User: The target is an HK97 gp10 family phage protein from Sphingobium.

Target sequence: MAKVDLSKFIDNSLKAEFEAKPYDISKDRSKLTARLEAALAQFTSNGNVKGPKLWKAKNGVVEFKAAVNGVDLTINGSTTNYIPESQFEPFLNALIEATNEGAFDTVFAAGAAAPAKTSGASKQKRNVSEASRLNIRVGGFRRGGKTDAEIRKQLTREGVDKAAIEAAIAYKRPGR

Starting nanobody, numbered sequentially along the chain: EVQLVESGGGLVQAGGSLRLSCVASGITFMKGLMAWYRQPPGNERDWVATILRRYIGYADSVKGRFTVSRDNAKNTLYLQMNSLEPEDTATYYCWDSRNRIWGQGTLVTVSS

Modelled complex:
């Protein structure tokens, strides 16, 4: 007589699926777009709007990295990307649109199945370029009528490093 | 296609107030970042204020005196300018970040 084979009905690798929490892709879309929108506001306001530290600008180039739920986003085959500063605003607008259209949904779904233990993405959230803030300040002093000599004196009195002062005075806006 | 038209500029004495308006045509105007910029005579175009949802920022030189707001039903961006100073004299432009469009500008002259 046929023996009953219970193993053909059992798949204990399904324990992980049983214990999995429901995943809502629309929440990850909203998390990413909120971070991108904050970065856009931060970038266009020359740092006056506070936002996540997804980017820093140096030498006319923006270094950009984003993460959702501790999982780094891969764009063009890399998790860290370099964009000309003049293109960063349109890049962010395009990325927001792509996120809302579902371009990263499969990445979000795959990432949600395994809680991220990598700490790299979480360590990137706090760095705003001090050089960029200083460039904004120097621009403000010049609009207020200060000469470069007066600006050097003011910033030296505030304890700003001499090399940083000279870099900010020499800084030219990229493009236009 | 989005077009932006600023209005509300004029001649005002120091300490006075003006409200600038930027009226947009186009479906997506109020979903993206909008900003006010100004160009003083003989100078570069400078950022004044940014608004995106609840994210609002002001240049240090105007903080506390200027208020940006938007009315989505009217597709209109506003800049309320109080306690105006001669240094505020400029052509004011609205900027639509999503569509990368400038308005034509409205001149504000603040006399001392």
């Amino acid at each position: 007589m046929a023996k009953v084979d219970l193993s053909k009905f059992i798949d204990n690798s399904l324990k992980a699926e049983f214990e999995a929490k429901p995943y809502d892709i629309s929440k990850d879309r909203s998390k990413l777009t909120a971070r991108l929108e904050a970065a856009l506001a931060q970038f266009t306001s020359n740092g006056n709007v506070k936002g996540p530290k997804l980017w820093k600008a140096k030498n006319g180039v923006v270094e950009f990295k984003a993460a959702v739920n501790g999982v780094d986003l891969t764009i063009n085959g890399s998790t860290t990307n370099y964009i000309p500063e003049s293109q960063f605003e349109p890049f962010l607008n395009a990325l927001i649109e792509a996120t809302n259209e579902g371009a990263f949904d499969t990445v979000f779904a795959a990432g949600a199945a395994a809680p991220a233990k990598t700490s790299g993405a979480s360590k990137q959230k706090r760095n705003v370029s001090e050089a960029s803030r200083l460039n904004i300040r120097v621009g403000g002093f010049r609009r207020g009528g200060k000469t470069d000599a007066e600006i050097r004196k003011q910033l030296t009195r505030e304890g700003v490093d001499k090399a940083a002062i000279e870099a900010a005075i020499a800084y030219k806006r990229p493009g236009r | 296609e989005v077009q932006l038209v600023e209005s509300g500029g004029g001649l005002v004495q120091a300490g006075g107030s003006l409200r600038l308006s930027c009226v947009a045509s186009g479906i997506t105007f109020m979903k993206g970042l909008m900003a006010w910029y100004r160009q003083p005579p003989g100078n570069e175009r400078d950022w004044v204020a940014t608004i995106l949802r609840r994210y609002i920022g002001y240049a240090d030189s105007v903080k506390g005196r200027f208020t940006v707001s938007r009315d989505n039903a009217k597709n209109t961006l506003y800049l309320q300018m109080n306690s105006l100073e001669p240094e505020d004299t400029a052509t004011y432009y609205c900027w639509d970040s999503r569509n990368r469009i400038w308005g034509q500008g409205t001149l504000v002259t603040v006399s001392s």

All structures and binding effects here are computed estimates that only experiments could confirm.

What happens in round one, with the binder's Tyr55 to Asp in CDR2 and Arg100 to Gln in CDR3?

Reply: The pair is predicted to weaken binding greatly, and no reliable pose emerges. Tyr55 rests against the target's Ala38, Ala41 and Val49, and Arg100 against its Pro90. A charged aspartate probably suits that nonpolar patch poorly, though either mutation could be responsible. The starting design stays the baseline.

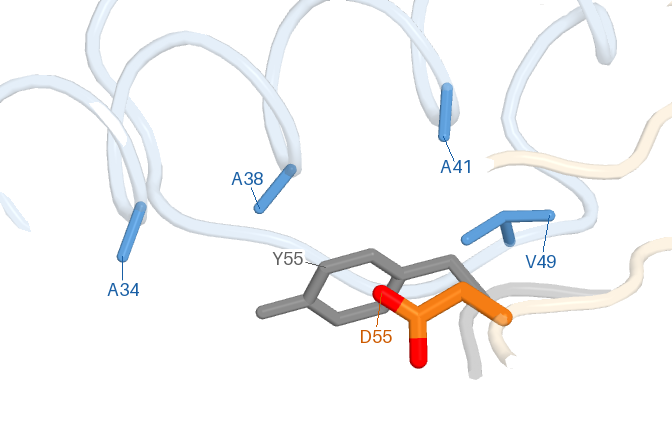
Tyr55 to Asp, laid onto the baseline pose near target Ala38, Ala41 and Val49, with the old side chain gray, the new one orange and target residues blue. Dashes in these pictures mark polar contacts in a single prediction; a bond that most other predictions lack is treated as absent in the text.

User: What about Leu52 to Phe, Arg53 to Met and Ile56 to Glu, all in CDR2?

Reply: This variant scores far below the baseline and has no dependable pose. Leu52 and Arg53 both lean on the target's Glu37, while Ile56 only grazes its Val49. Methionine cannot keep arginine's salt bridge to Glu37, and phenylalanine may crowd the same spot.

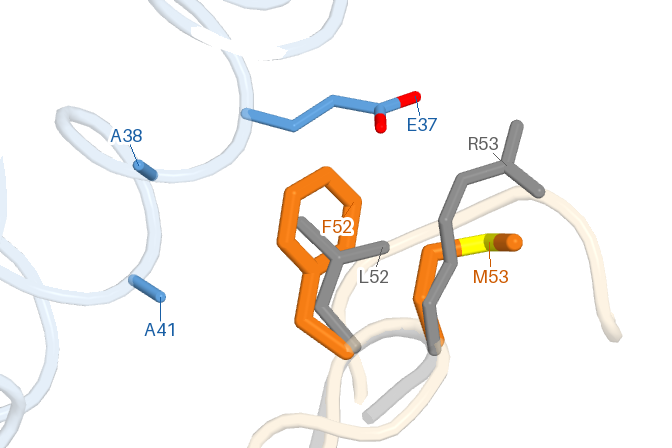
Leu52 to Phe and Arg53 to Met, overlaid on the baseline pose near target Glu37, Ala38 and Ala41.

User: And Leu33 to Met in CDR1, with Leu52 to Ala and Arg100 to Gly?

Reply: Predicted affinity falls sharply, and the binder's placement is uncertain. Leu33 sits against the target's Leu40, Ala41 and Thr44, a helical surface suited to a hydrophobic side chain. Methionine changes that fit just as the other mutations trim side chains touching target Glu37 and Pro90, so the blame cannot be assigned.

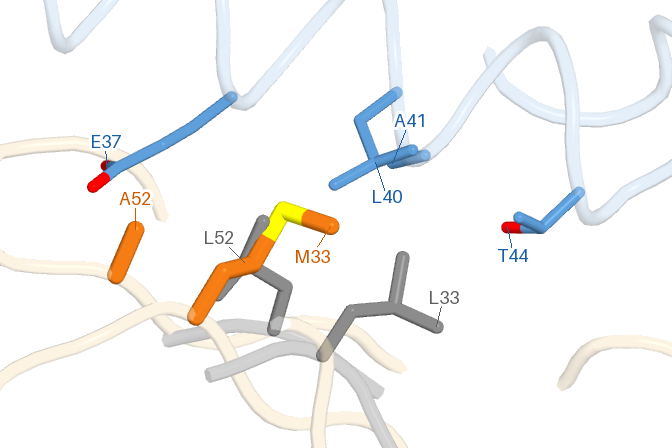
Leu33 to Met and Leu52 to Ala beside target Glu37, Leu40, Ala41 and Thr44.

User: Round four pairs Thr50 to Tyr with Tyr55 to Ile in CDR2. How does it fare?

Reply: It is predicted to bind far worse, with no trustworthy pose. Both original residues contact the target's Ala41. A tyrosine at 50 may be too bulky so near the helix, while isoleucine reshapes the neighbouring contact.

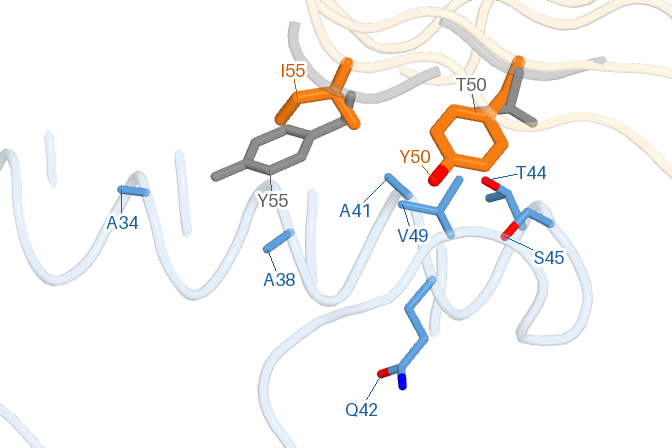
Thr50 to Tyr and Tyr55 to Ile, overlaid on the baseline pose near target Ala38, Ala41 and Val49.

User: What about Tyr55 to Val and Gly57 to Ser, plus Ser97 to Lys in CDR3?

Reply: These are expected to reduce affinity severely, leaving the pose unresolved. Ser97 hydrogen-bonds to Glu89 and Asn93 on another target helix, and a long lysine probably cannot copy that close geometry. Gly57 only brushes target Val49, where Tyr55 also rests, and the CDR2 mutations cannot be judged separately.

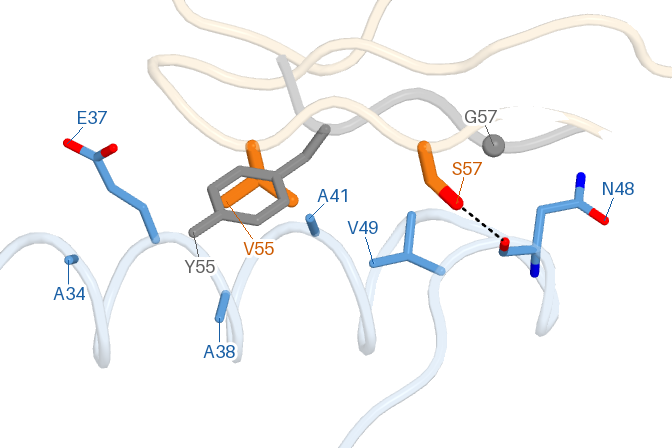
Tyr55 to Val and Gly57 to Ser near target Ala38, Ala41 and Val49.

User: How do Leu33 to Gln, Gly57 to Leu and Arg100 to Lys compare?

Reply: They score far below the baseline, without a credible pose. Glutamine brings a polar amide to the target's Leu40 and Ala41, and leucine adds bulk where glycine has no side chain. Lysine keeps the positive charge beside target Pro90, but that does not save the combination.

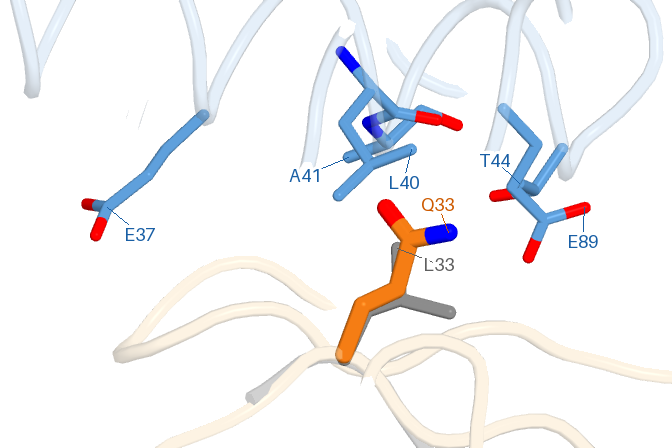
Leu33 to Gln, overlaid on the baseline pose near target Leu40, Ala41 and Thr44.

User: Next come Tyr58 to Lys in CDR2, Ser97 to Tyr and Arg100 to Asn.

Reply: The set is predicted to weaken binding greatly, and no firm pose results. Tyr58 has only slight contact with the target's Asn48. The likelier trouble lies in CDR3, where a large ring replaces the serine bonded to target Glu89 and Asn93, and a shorter asparagine may miss Pro90.

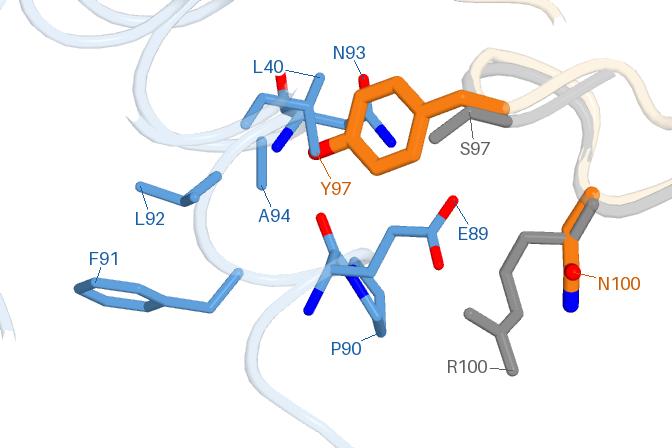
Ser97 to Tyr and Arg100 to Asn, overlaid on the baseline pose near target Glu89, Pro90 and Asn93.

User: What do Leu33 to Trp and Tyr55 to Phe do?

Reply: Predicted affinity drops steeply, with no convincing pose. Phenylalanine keeps the ring that meets the target's Ala38, Ala41 and Val49, losing only a hydroxyl. Tryptophan is the bigger change and may not fit against target Leu40 and Thr44, though it is not tested alone.

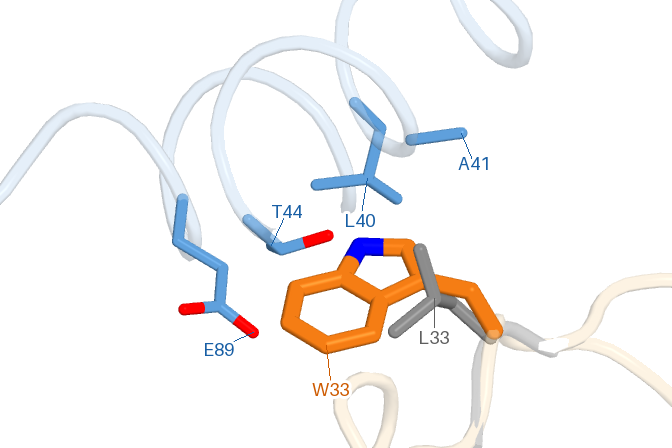
Leu33 to Trp, overlaid on the baseline pose near target Leu40, Ala41 and Thr44.

User: Round nine has Arg54 to Ser in CDR2 and Trp95 to Tyr in CDR3. What is the result?

Reply: This design is predicted to bind better and becomes the baseline. Neither residue at 54 has a steady target contact, and Tyr95, like tryptophan, lies against the target's Glu89 and hydrogen-bonds to it.

The pose shifts, however. In the binder's framework, Tyr37 gains a hydrogen bond to the backbone of target Thr44, and Trp47 reaches target Val49. Meanwhile Leu33 leaves target Thr44, Tyr55 leaves Ala38, and Arg53 keeps its salt bridge to Glu37 but no longer presses against it. The smaller ring may allow this reseating, but neither mutation is isolated.

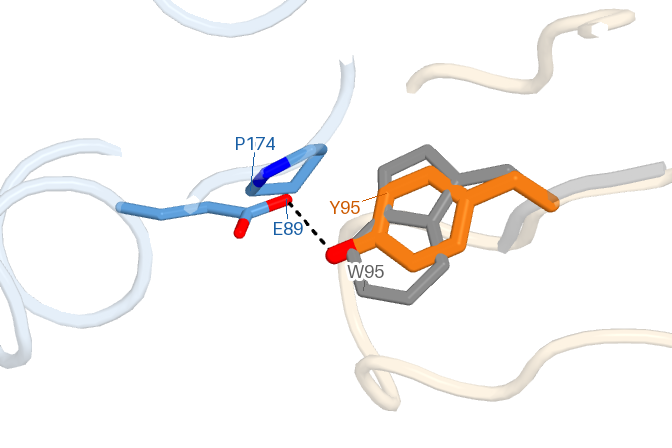
Trp95 to Tyr near target Glu89 and Pro174, with the old binder laid onto the new pose.

User: On that baseline, what about Leu52 to Ala and Arg53 to Thr?

Reply: The pair is expected to enhance affinity, and both are carried forward. Ala52 still touches the target's Glu37, while Thr53 trades the salt bridge for hydrogen bonds to it, one involving backbone. Ser54 now meets target Ala34 and makes its own backbone hydrogen bond with Glu37, and Arg100 gains contact with target Glu89.

Shorter side chains plausibly let CDR2 settle closer to the helix. Leu52 to Ala also features in round three, so that loss probably reflects its partners or the earlier pose.

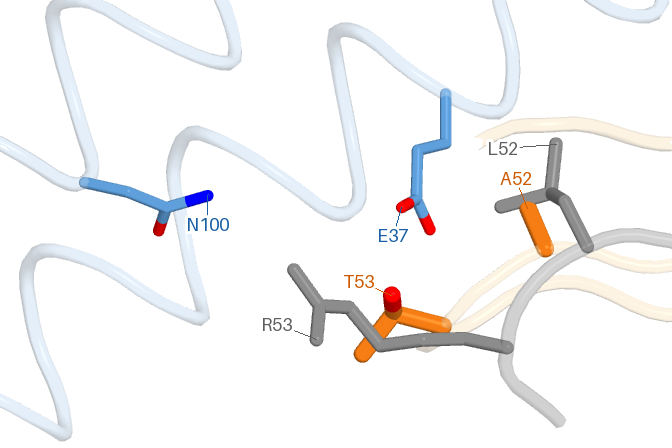
Leu52 to Ala and Arg53 to Thr near target Glu37 and Asn100.

User: And Thr50 to Ser with Ser54 to Asp?

Reply: Predicted affinity is about unchanged, so the baseline stays. Either residue at 50 only skims the target's Ala41. Asp54 keeps serine's contacts and adds a hydrogen bond to target Thr33, but puts a negative charge near Glu37. The gain and the repulsion may cancel.

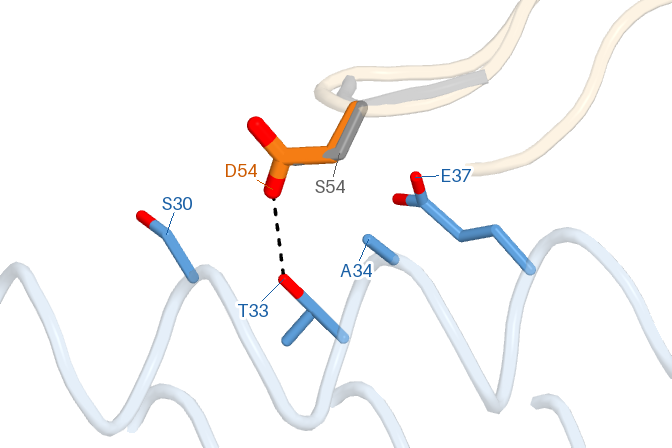
Ser54 to Asp near target Thr33, Ala34 and Glu37, with the old binder laid onto the new pose.

User: What follows from Thr28 to Ala in CDR1, Thr53 to His and Tyr55 to Val?

Reply: Together they are predicted to strengthen binding and form the new baseline. Position 28 has no lasting target contact before or after. His53 keeps the backbone hydrogen bond with the target's Glu37 and loses threonine's other one, while Ser54 gains one. Val55 gives up tyrosine's contacts with target Ala38, Ala41 and Val49 to lie against Glu37.

A compact loop gathered around that glutamate may explain the gain, though no single mutation can take credit. Valine's different showing in round five suggests that context matters.

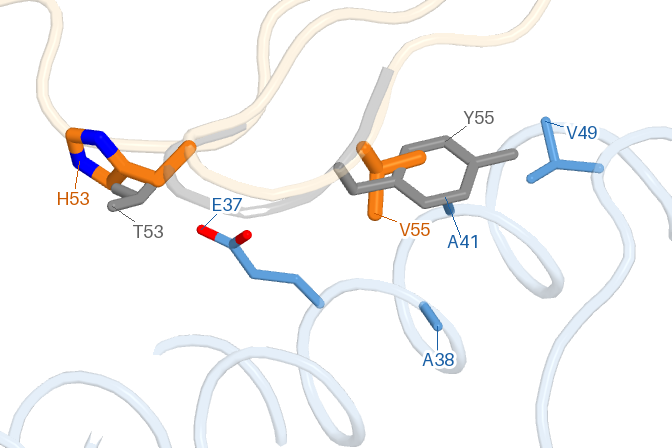
Thr53 to His and Tyr55 to Val near target Glu37, Ala38, Ala41 and Val49.

User: How about His53 to Arg, Val55 to Phe and Tyr95 to Trp?

Reply: The variant scores far below the baseline. Arg53 loses the backbone hydrogen bond and only grazes the target's Glu37 and Asn100. Phe55 moves to target Ala41 and Val49, and Ser54 loses target Ala34. Trp95 keeps the same contacts with target Glu89. The larger residues may pry CDR2 away from Glu37, although tryptophan could contribute too.

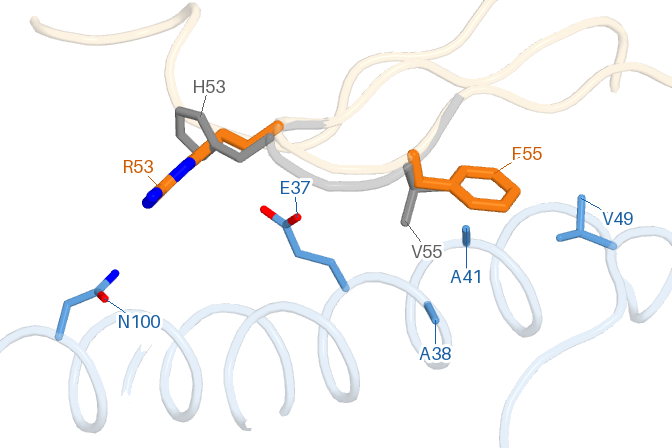
His53 to Arg and Val55 to Phe near target Glu37, Ala41, Val49 and Asn100.

User: And His53 to Lys, with Arg98 to Gln in CDR3?

Reply: This scores about level with the baseline, which is retained. Lys53 loses the backbone hydrogen bond and hardly meets the target's Glu37, while either residue at 98 just brushes its Asn93 and Glu97. The contacts do not explain why the lost bond costs so little, but its loss alone seems unlikely to explain the previous round.

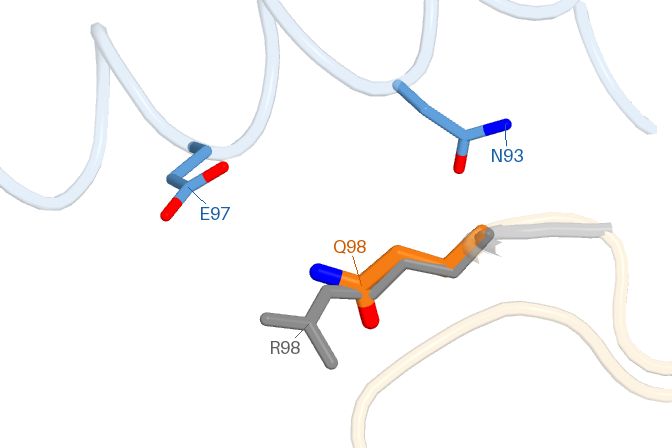
Arg98 to Gln beside target Asn93 and Glu97.

User: What about Leu33 to Gly, Ser54 to Leu and Ser97 to Pro?

Reply: They are expected to reduce affinity greatly, and the pose becomes unreliable. Glycine removes the side chain covering the target's Leu40 and Ala41. Leucine lacks a hydroxyl for target Glu37, and proline has neither a hydroxyl nor a backbone NH to offer target Glu89 and Asn93. Any of these could matter.

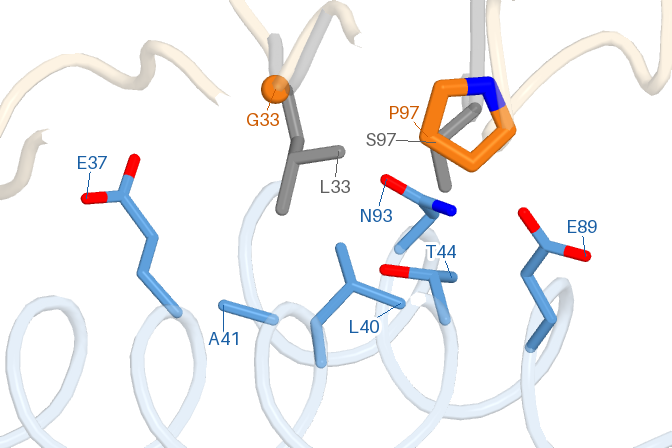
Leu33 to Gly and Ser97 to Pro, overlaid on the baseline pose near target Leu40, Ala41, Glu89 and Asn93.

User: How do Leu33 to Phe, Gly57 to Asn and Arg100 to Gly fare?

Reply: The design is predicted to bind far worse, with no settled pose. In this baseline Arg100 lies against the target's Glu89 and Pro90 and forms a salt bridge with Glu89, which glycine cannot do. The other mutations add bulk near target Leu40 and Val49, possibly compounding the loss.

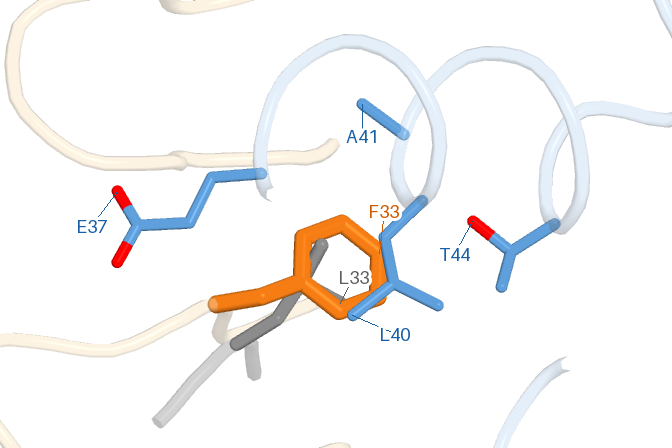
Leu33 to Phe near target Glu37, Leu40, Ala41 and Thr44.

User: What of Ala52 to Asn, Val55 to Arg and Arg98 to Asn?

Reply: Predicted affinity falls a long way, and the placement is doubtful. Ala52 and Val55 both nestle against the target's Glu37, so larger polar residues may crowd it despite arginine's complementary charge. Arg98, with only glancing contacts to target Asn93 and Glu97, seems a less likely cause.

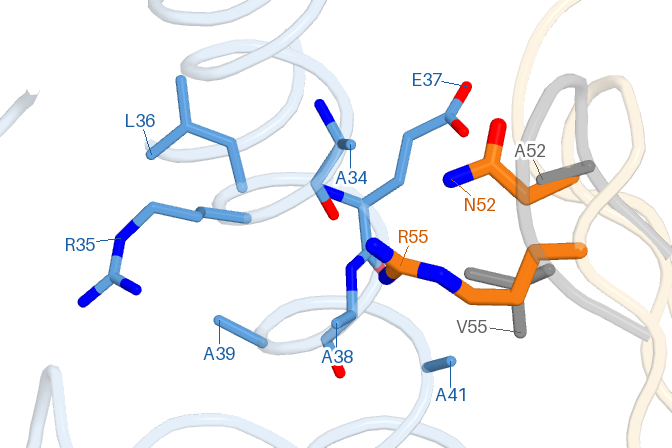
Ala52 to Asn and Val55 to Arg, overlaid on the baseline pose near target Ala34, Glu37 and Ala38.

User: And Val55 to Lys, Tyr95 to Gly and Ser97 to Thr?

Reply: These score far below the baseline and yield no dependable pose. Glycine removes the ring and hydroxyl that engage the target's Glu89. Threonine keeps a hydroxyl but adds a methyl near target Glu89 and Asn93, and lysine replaces valine's compact contact with target Glu37. Their separate effects are unknown.

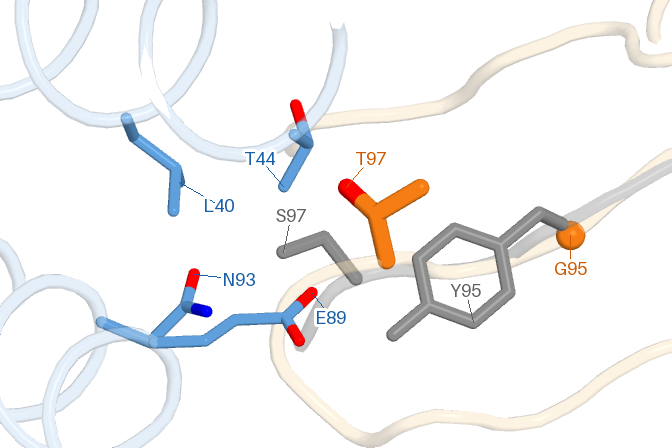
Tyr95 to Gly and Ser97 to Thr, overlaid on the baseline pose near target Glu89 and Asn93.

User: Which design comes out best, and what does this target want?

Reply: The round twelve design, which has a confidently modelled interface and is predicted to bind far better than the start. It carries Thr28 to Ala, Leu52 to Ala, Arg53 to His, Arg54 to Ser, Tyr55 to Val and Trp95 to Tyr.

Final sequence: EVQLVESGGGLVQAGGSLRLSCVASGIAFMKGLMAWYRQPPGNERDWVATIAHSVIGYADSVKGRFTVSRDNAKNTLYLQMNSLEPEDTATYYCYDSRNRIWGQGTLVTVSS

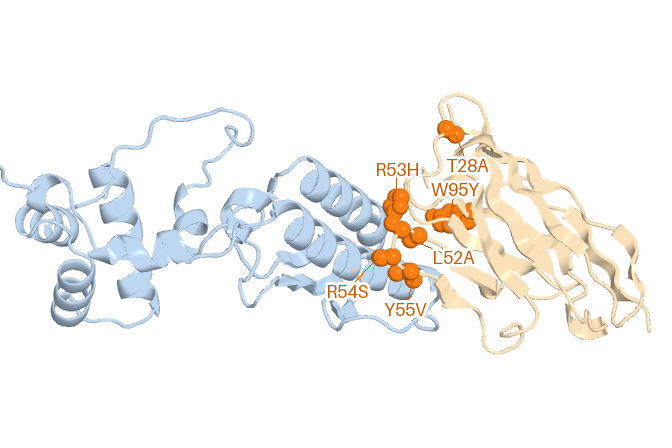
The final complex, target pale blue and binder pale orange, with side chains that differ from the start as orange spheres.

The predictions favor a compact CDR2 around the target's Glu37: small nonpolar residues at 52 and 55, and hydrogen bonding from 53 and 54 with no need for a salt bridge. Binder Leu33 covers target Leu40 and Ala41, while framework Tyr37 bonds to the backbone of target Thr44 and Trp47 meets its Ser45, Asn48 and Val49.

At the target's Glu89, Pro90 and Asn93, they favor a hydrogen-bonding aromatic at binder position 95, a small serine at 97 and arginine at 100. They argue against adding bulk at 52 or 55 in the final loop, and against replacing Leu33, Gly57, Ser97 or Arg100. Every variant altering one of those four scores far lower, though always alongside other mutations.